# Editing a minibinder against an Mrr domain protein

The target is a restriction endonuclease type IV Mrr domain-containing protein from Chloroflexota.

Target sequence: MPSTRELCQLARQAGYEVIGEQQIRTNRWLLTLRDAEHAELLVLVQARRLVVAADVQDLAELVQLRRASRGILLVYGGTFSPAAQRTLAELPGAPLQLCGALPPAAPPAPDERIKVVAPHPIG

Starting binder: SRLERIVRLFERLGGGPDVRRFFIDILARYVEEDPEEAERALRRLEERAGNDRRFRRELKRLIQRARRRRREAAQ

Co-folded model of the target and the binder:
């Protein structure tokens, strides 16, 4: 079971600025972060075996009400139910992700540009 | 509606002090944008505030601000 402090440290290690943290339950947190582009995002953390459709709906509503740029539903030590995955698919315009670990705040290194510019076997 | 979503989400999140502050911040923005809807949401949360005097005081302050904004918009 992670602590609020550990979750904030994980977010900072992934490159986010932590601008708010609220522990909702013993196993549920809401983090307000800023990414490398200075955009605000919400992370709803669930330390439980199964994350369900209602959790996706809660995050979608939180993102909309807060006017955050996007949301991440983070499962810690568990999985997402088929209903949760289906609920996300039914919200195709919603800027949400379901994750088992926080993605990096910054995009990958610019080797994408090198691959496009270097037609010869790479090296 | 947005009002129903705000109230439902508040109840699902348990209404603790950190959650209450999060919702106060959201509703303060809505007072400036849509004072009528904000006042309705604030009144519904006030009904659910129970014995939390600080939360009730914050809600009453925002309700009065929403009423002021509504009067200004009518001019």
């Amino acid at each position: 079971m992670p602590s609020t402090r550990e979750l904030c440290q994980l977010a900072r290690q992934a490159g986010y600025e932590v601008i708010g943290e609220q522990q909702i339950r013993t196993n549920r947190w809401l983090l307000t972060l800023r990414d490398a582009e200075h955009a605000e995002l919400l992370v709803l953390v669930q330390a439980r075996r199964l994350v369900v459709a209602a959790d996706v709906q809660d995050l979608a509503e939180l993102v909309q009400l807060r006017r955050a740029s996007r949301g991440i539903l983070l499962v810690y030590g568990g999985t997402f139910s088929p209903a949760a995955q289906r609920t996300l698919a039914e919200l195709p315009g919603a800027p949400l992700q379901l994750c088992g670990a926080l993605p990096p705040a910054a995009p990958p290194a610019p080797d994408e540009r090198i691959k496009v510019v270097a037609p010869h076997p790479i090296g | 509606s947005r009002l129903e979503r705000i109230v439902r989400l508040f109840e699902r999140l348990g209404g603790g002090p950190d959650v209450r502050r999060f919702f106060i911040d959201i509703l303060a923005r809505y007072v400036e944008e849509d004072p009528e809807e904000a006042e309705r949401a604030l009144r519904r949360l006030e009904e659910r505030a129970g014995n939390d005097r600080r939360f009730r005081r914050e809600l009453k302050r925002l309700i009065q601000r929403a009423r002021r904004r509504r009067r200004e918009a009518a001019q």

All structures and outcomes here are computed; none of these binders has been made or measured.

## Mutant 1: p.Gly16Thr and p.Ile26Leu

The binder's Gly16 sits in a loop with no stable target contact, while Ile26, on helix 2, rests against the target's Leu65 and Arg66. With both edits, the modelled interaction gets stronger, and this mutant becomes the reference, the design that further edits build on.

Leu26 keeps the same partners, and Thr16 grazes the target's Gln23 and Ile24. A better-fitting side chain or a less flexible loop could be responsible.

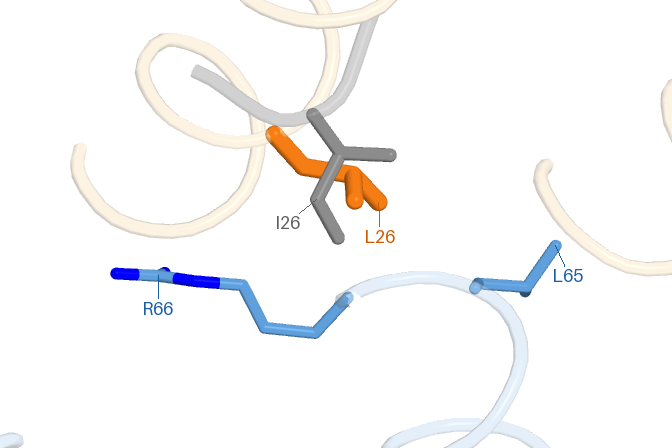
The p.Ile26Leu edit beside Leu65 and Arg66, with the old side chain gray, the new one orange and target residues blue. Throughout, dashed lines are the polar contacts of just the one model drawn; a bond that most other predictions lack is treated as absent in the text.

## Mutant 2: p.Leu9Ile and p.Leu26Ile

Leu9, on binder helix 1, lies against Asp58, Glu61 and Leu62 of a target helix, and Leu26 meets that helix at Leu65 and Arg66. The predicted effect is negative, so the reference stays.

Ile9 loses Glu61 and Ile26 loses Leu65. The binder's Arg29 also gives up a salt bridge to the target's Glu40. Isoleucine branches closer to the backbone than leucine, which may fit this surface less well.

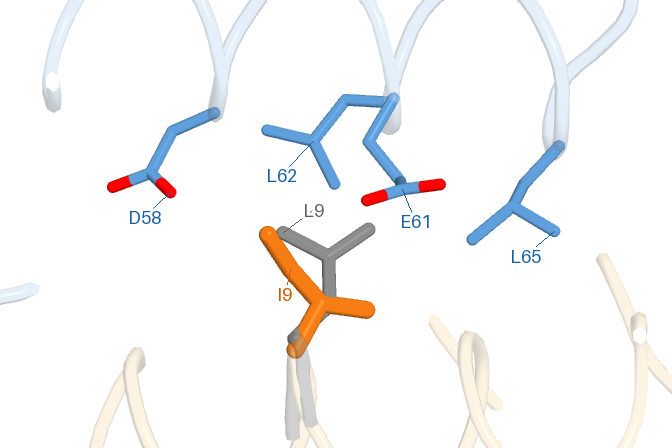
The p.Leu9Ile edit with target residues Asp58, Glu61, Leu62 and Leu65.

## Mutant 3: p.Arg12Thr and p.Phe22Leu

On helix 1, Arg12 forms a salt bridge with the target's Asp58. On helix 2, Phe22 nestles among target residues Gln22, Leu30, Leu62 and Arg66. Replacing both is predicted to be very harmful, and neither edit is kept.

The binder can no longer be placed reliably on the target. Losing the charge pair, the large ring or both could explain this.

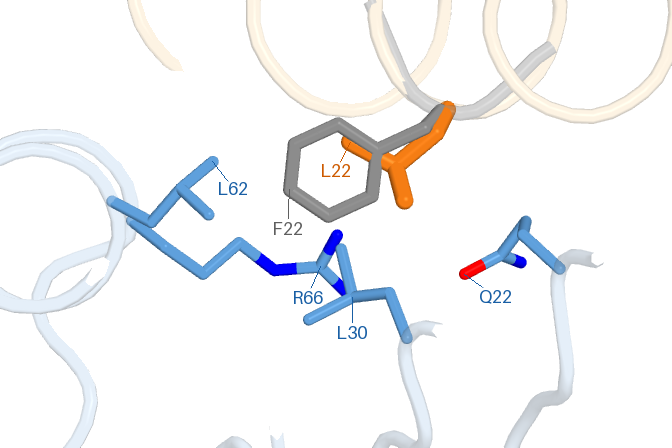
The p.Phe22Leu edit, laid onto the reference pose, among target residues Gln22, Leu30, Leu62 and Arg66.

## Mutant 4: p.Ile6Met and p.Phe22His

Ile6, on helix 1, touches the target's Leu65, while Phe22 fills the patch around the target's Leu30 and Leu62. The modelled interaction gets much weaker, leaving the reference unchanged.

No trustworthy pose emerges. Histidine is smaller and more polar than phenylalanine and probably suits those leucines poorly, though Met6 may share the blame.

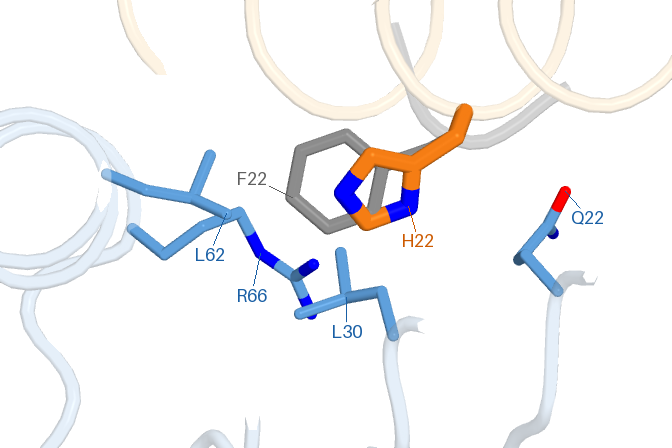
The p.Phe22His edit with target residues Gln22, Leu30, Leu62 and Arg66.

## Mutant 5: p.Arg5Glu and p.Arg12Gln

Both arginines are on helix 1, where Arg5 hydrogen-bonds to the target's Gln64 and Arg12 pairs with its Asp58. The predicted effect is strongly negative, and the edits are dropped.

The pose is again too uncertain to read. Removing positive charges and adding a negative one plausibly sets this helix against the target's acidic Asp58 and Glu61.

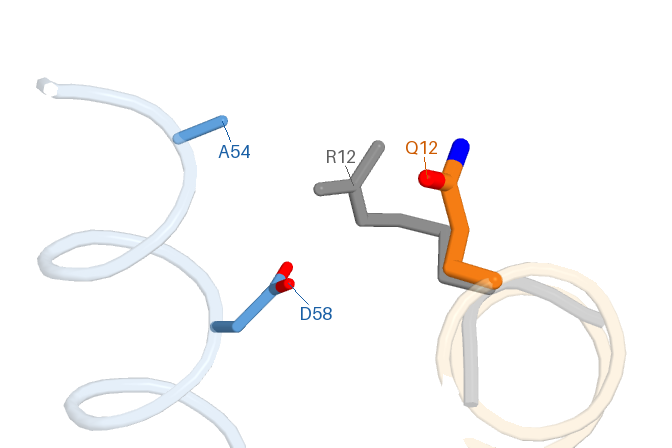
The p.Arg12Gln edit near target residues Ala54 and Asp58.

## Mutant 6: p.Asp18Glu

Asp18, early in helix 2, leans on the target's Gln22 and hydrogen-bonds to the backbone of its Gln23. Lengthening the side chain by a carbon is predicted to be helpful, making this the reference.

Glu18 still meets Gln22, but the hydrogen bond goes, as does the salt bridge between binder Arg29 and target Glu40. The contacts do not explain the gain.

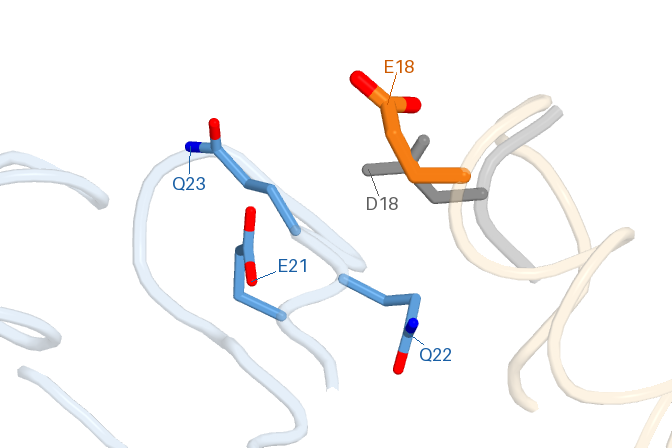
The p.Asp18Glu edit beside target residues Glu21, Gln22 and Gln23.

## Mutant 7: p.Arg5Asn and p.Arg29Gln

In the reference, Arg5 has a salt bridge to the target's Glu61, a hydrogen bond to Gln64 and contact with Leu65. Arg29, on helix 2, lies along the target's Arg66 and bonds to its backbone despite their like charges. The modelled interaction weakens sharply, so both arginines stay.

Asn5 merely touches Glu61, Gln29 has no lasting partner, and the binder's Leu26 loses Arg66. The shorter, neutral side chains probably cannot replace the arginines' reach and bonding.

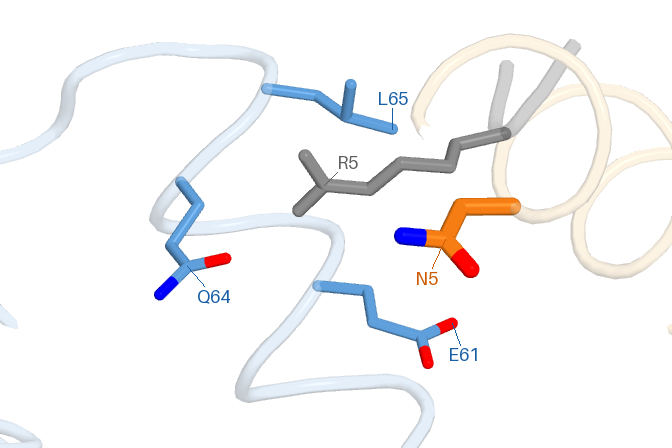
The p.Arg5Asn edit with target residues Glu61, Gln64 and Leu65.

## Mutant 8: p.Val19Met and p.Asp25Glu

On helix 2, Val19 contacts the target's Ile24, and Asp25 just brushes its Arg66. The predicted effect is positive, and both edits enter the reference.

Met19 reaches Gln22 and Leu30 on the target's strands as well as Ile24, and the binder's Thr16 settles against Ile24 too. Glu25 still only skims Arg66 in this model. Methionine's broader coverage is the likelier cause, although the edits are not tested separately.

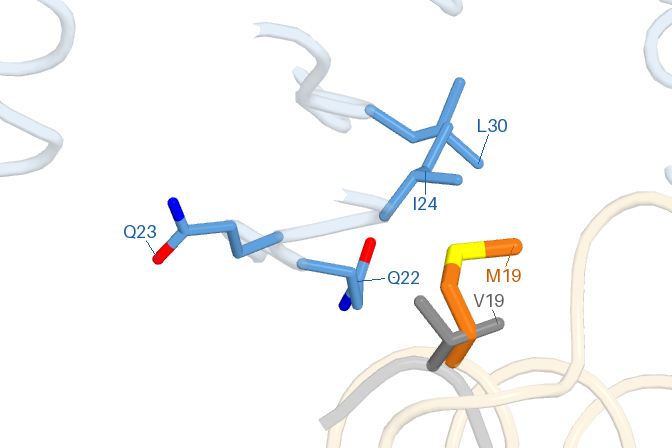
The p.Val19Met edit with target residues Gln22, Gln23, Ile24 and Leu30.

## Mutant 9: p.Arg2Asn and p.Met19Phe

Arg2, at the start of helix 1, touches the target's Leu65 and sits near its like-charged Arg67. Met19 spans target residues Gln22, Ile24 and Leu30. This pair of edits is predicted to be very harmful and is discarded.

Asn2 and Phe19 keep the same packing partners, while the binder's Glu18 loses Gln22. A rigid ring may fit worse than flexible methionine, but the contacts hardly account for so large a drop.

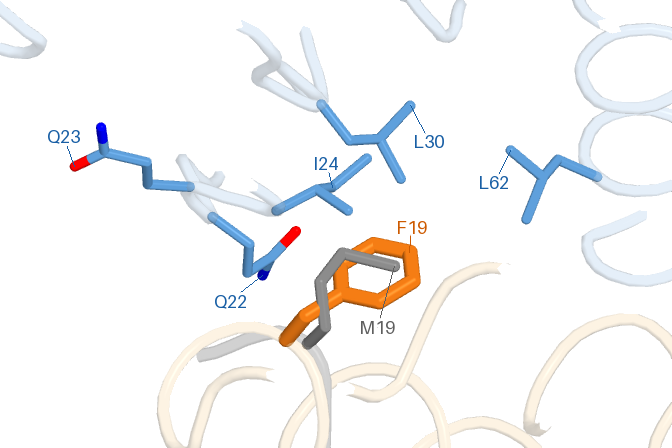
The p.Met19Phe edit among target residues Gln22, Ile24, Leu30 and Leu62.

## Mutant 10: p.Arg29Leu and p.Glu47Arg

The binder's Arg29 rests on the target's Arg66 and bonds to its backbone, whereas Glu47, on helix 3, has no regular target contact. The modelled interaction gets stronger, and this mutant takes over as the reference.

Leu29 gives up the hydrogen bond but stays against Arg66, and the binder's Tyr30 gains contact with the target's Arg67. Relief of charge repulsion is a plausible reason. Arg47 has no persistent target partner, though an indirect contribution remains possible.

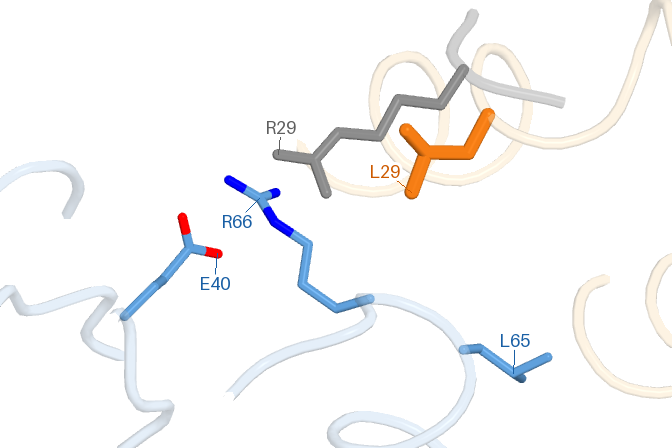
The p.Arg29Leu edit with target residues Glu40, Leu65 and Arg66.

## Mutant 11: p.Arg12Tyr and p.Glu25Ser

Arg12 pairs with the target's Asp58, and in the current reference Glu25 forms a salt bridge with the target's Arg66. The predicted effect is heavily negative, so the reference holds.

Tyr12 touches target residues Ile24, Arg28 and Asp58 and hydrogen-bonds to Arg28 and Asp55, while Ser25 loses hold of the target. The new contacts apparently fail to make up for the lost salt bridges.

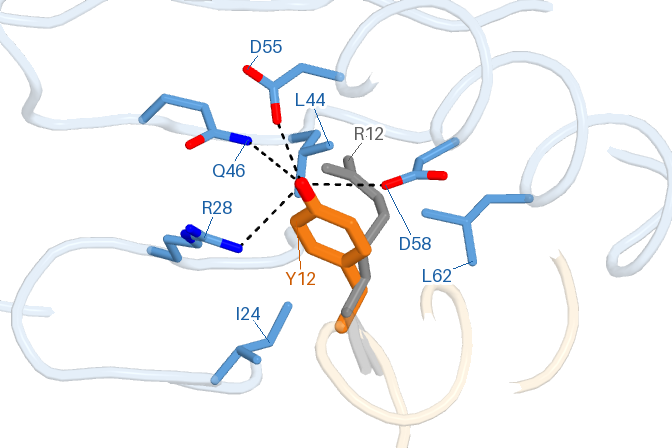
The p.Arg12Tyr edit, with the old binder laid onto the new pose, near target residues Ile24, Arg28, Asp55 and Asp58.

## Mutant 12: p.Glu18Tyr

The binder's Glu18 lies against Gln22 on a target strand. With this edit alone, the modelled interaction becomes far weaker, and glutamate is retained.

Tyr18 still touches Gln22, but the binder's Met19 and Phe22 both lose that residue, and Arg2 loses the target's Leu65. The bulky ring may disturb its neighbours' packing, and the missing charge could also matter.

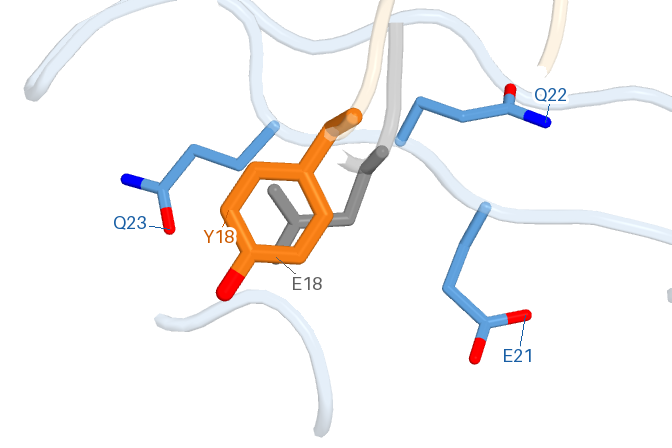
The p.Glu18Tyr edit beside target residues Glu21, Gln22 and Gln23.

## Mutant 13: p.Glu25Val and p.Leu29Asp

Both helix 2 residues engage the target's Arg66, Glu25 by charge and Leu29 by packing. The edits are predicted to be harmful and are not carried forward.

Val25 scarcely reaches Arg66, Asp29 finds no stable partner, and the binder's Tyr30 loses the target's Leu65 and Arg67. Moving the acid a turn along the helix does not recreate the salt bridge, perhaps because aspartate is too short.

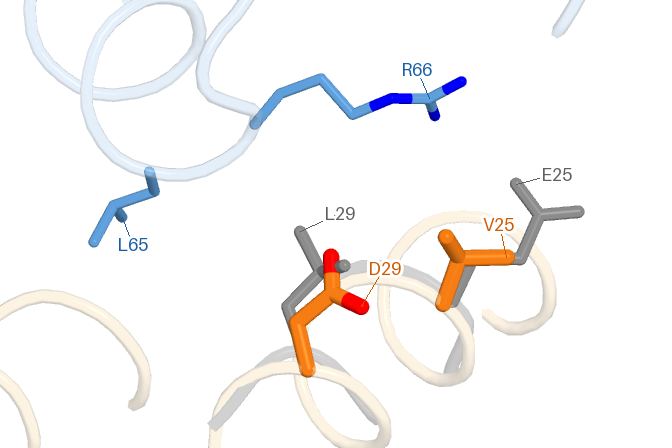
The p.Leu29Asp and p.Glu25Val edits with target residues Leu65 and Arg66.

## Mutant 14: p.Arg12Lys and p.Phe22Tyr

Arg12 bridges to the target's Asp58, and Phe22 now contacts target residues Gln22, Leu30, Leu42, Leu62 and Arg66. The predicted effect is strongly negative, and the reference stands.

Lys12 preserves the salt bridge, and Tyr22 keeps every partner but Leu42. The binder's Leu9, Leu29 and Tyr30 also lose some packing. A hydroxyl among leucines may be costly, but lysine could also be an imperfect substitute for arginine.

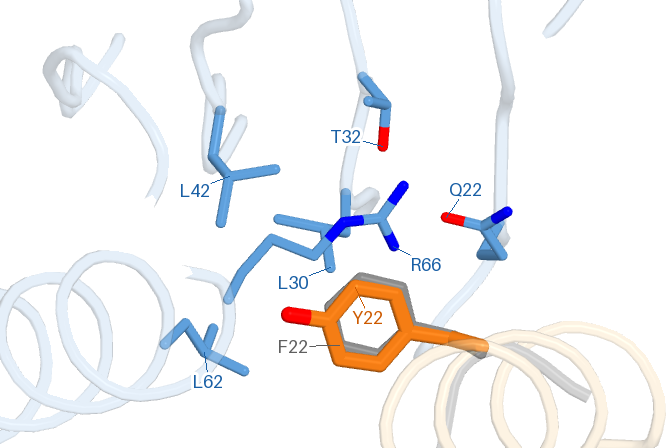
The p.Phe22Tyr edit among target residues Gln22, Leu30, Thr32, Leu42, Leu62 and Arg66.

## Mutant 15: p.Glu25Ser and p.Leu26Phe

Glu25 pairs with the target's Arg66, and neighbouring Leu26 sits against its Leu65 and Arg66. The modelled interaction gets much weaker, so neither edit survives.

Ser25 offers a hydrogen bond in place of the salt bridge. Phe26 keeps leucine's partners, but the binder's Leu29 loses Arg66 and its Tyr30 loses Leu65. The larger ring may prop this end of helix 2 away, adding to the cost of the lost charge.

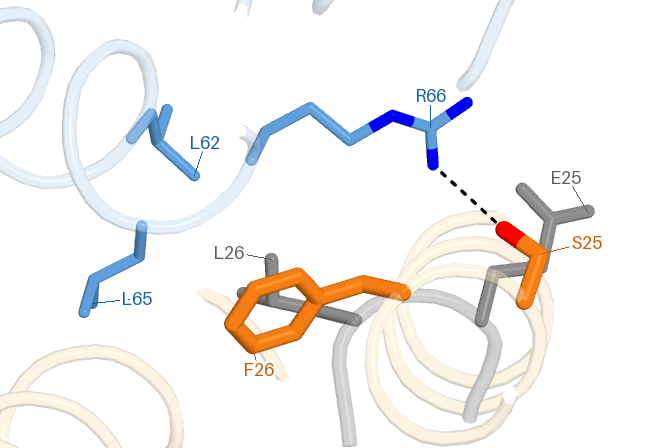
The p.Leu26Phe and p.Glu25Ser edits with target residues Leu62, Leu65 and Arg66.

## Mutant 16: p.Arg2Lys and p.Leu13Asn

On helix 1, Arg2 touches the target's Leu65 near Arg67, and Leu13 touches its Ile24. Together the edits are predicted to be harmless but bring no clear gain, so the reference remains.

Lys2 keeps Leu65. Asn13 keeps Ile24 and adds hydrogen bonds to the target's Arg28 and Asp58, while the binder's Glu33 loses its salt bridge to Arg67. Gains and losses may roughly cancel.

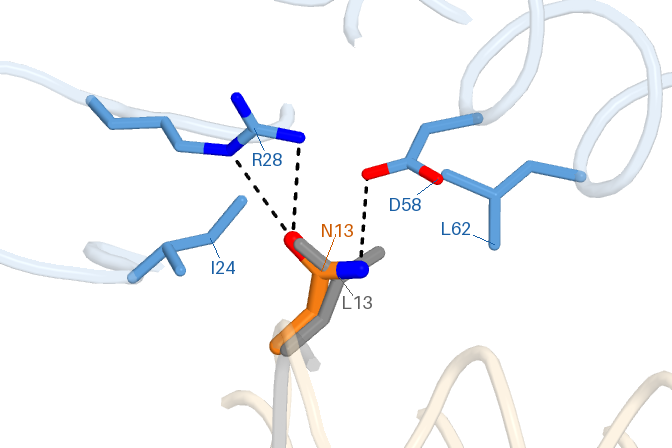
The p.Leu13Asn edit with target residues Ile24, Arg28, Asp58 and Leu62.

## The final design

The best design is mutant 10, whose modelled interaction is far stronger than the starting binder's and whose interface is confidently predicted. It carries p.Gly16Thr, p.Asp18Glu, p.Val19Met, p.Asp25Glu, p.Ile26Leu, p.Arg29Leu and p.Glu47Arg.

Final binder: SRLERIVRLFERLGGTPEMRRFFIELLALYVEEDPEEAERALRRLERRAGNDRRFRRELKRLIQRARRRRREAAQ

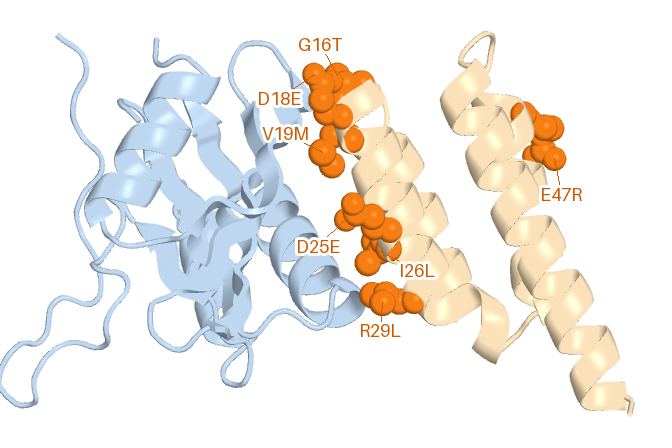
The whole final complex, with the target pale blue, the binder pale orange and side chains that differ from the start as orange spheres.

## What this target wants from a binder

On helix 1, the predictions favor arginines at positions 5 and 12, facing the target's acidic Glu61 and Asp58. Between them, the binder's Ile6 and Leu9 cover the target's Leu65 and Leu62.

At the centre, they favor nonpolar side chains of the right shape: Phe22 against the target's Leu30, Leu42 and Leu62, and flexible Met19 across its Gln22, Ile24 and Leu30. Beside these, glutamate at binder position 18 outperforms both aspartate and tyrosine in single edits.

Further along helix 2, the preferred arrangement surrounds the target's Arg66 with acidic Glu25 and aliphatic Leu26 and Leu29. The binder's Tyr30 holds the target's Leu65 and Arg67, and Glu33 pairs with that same Arg67.

Most edits come in pairs, so individual blame is tentative. Still, the predictions argue against removing the charges at binder positions 5, 12 and 25, making position 22 smaller or more polar, and placing aromatic rings at 18, 19 or 26.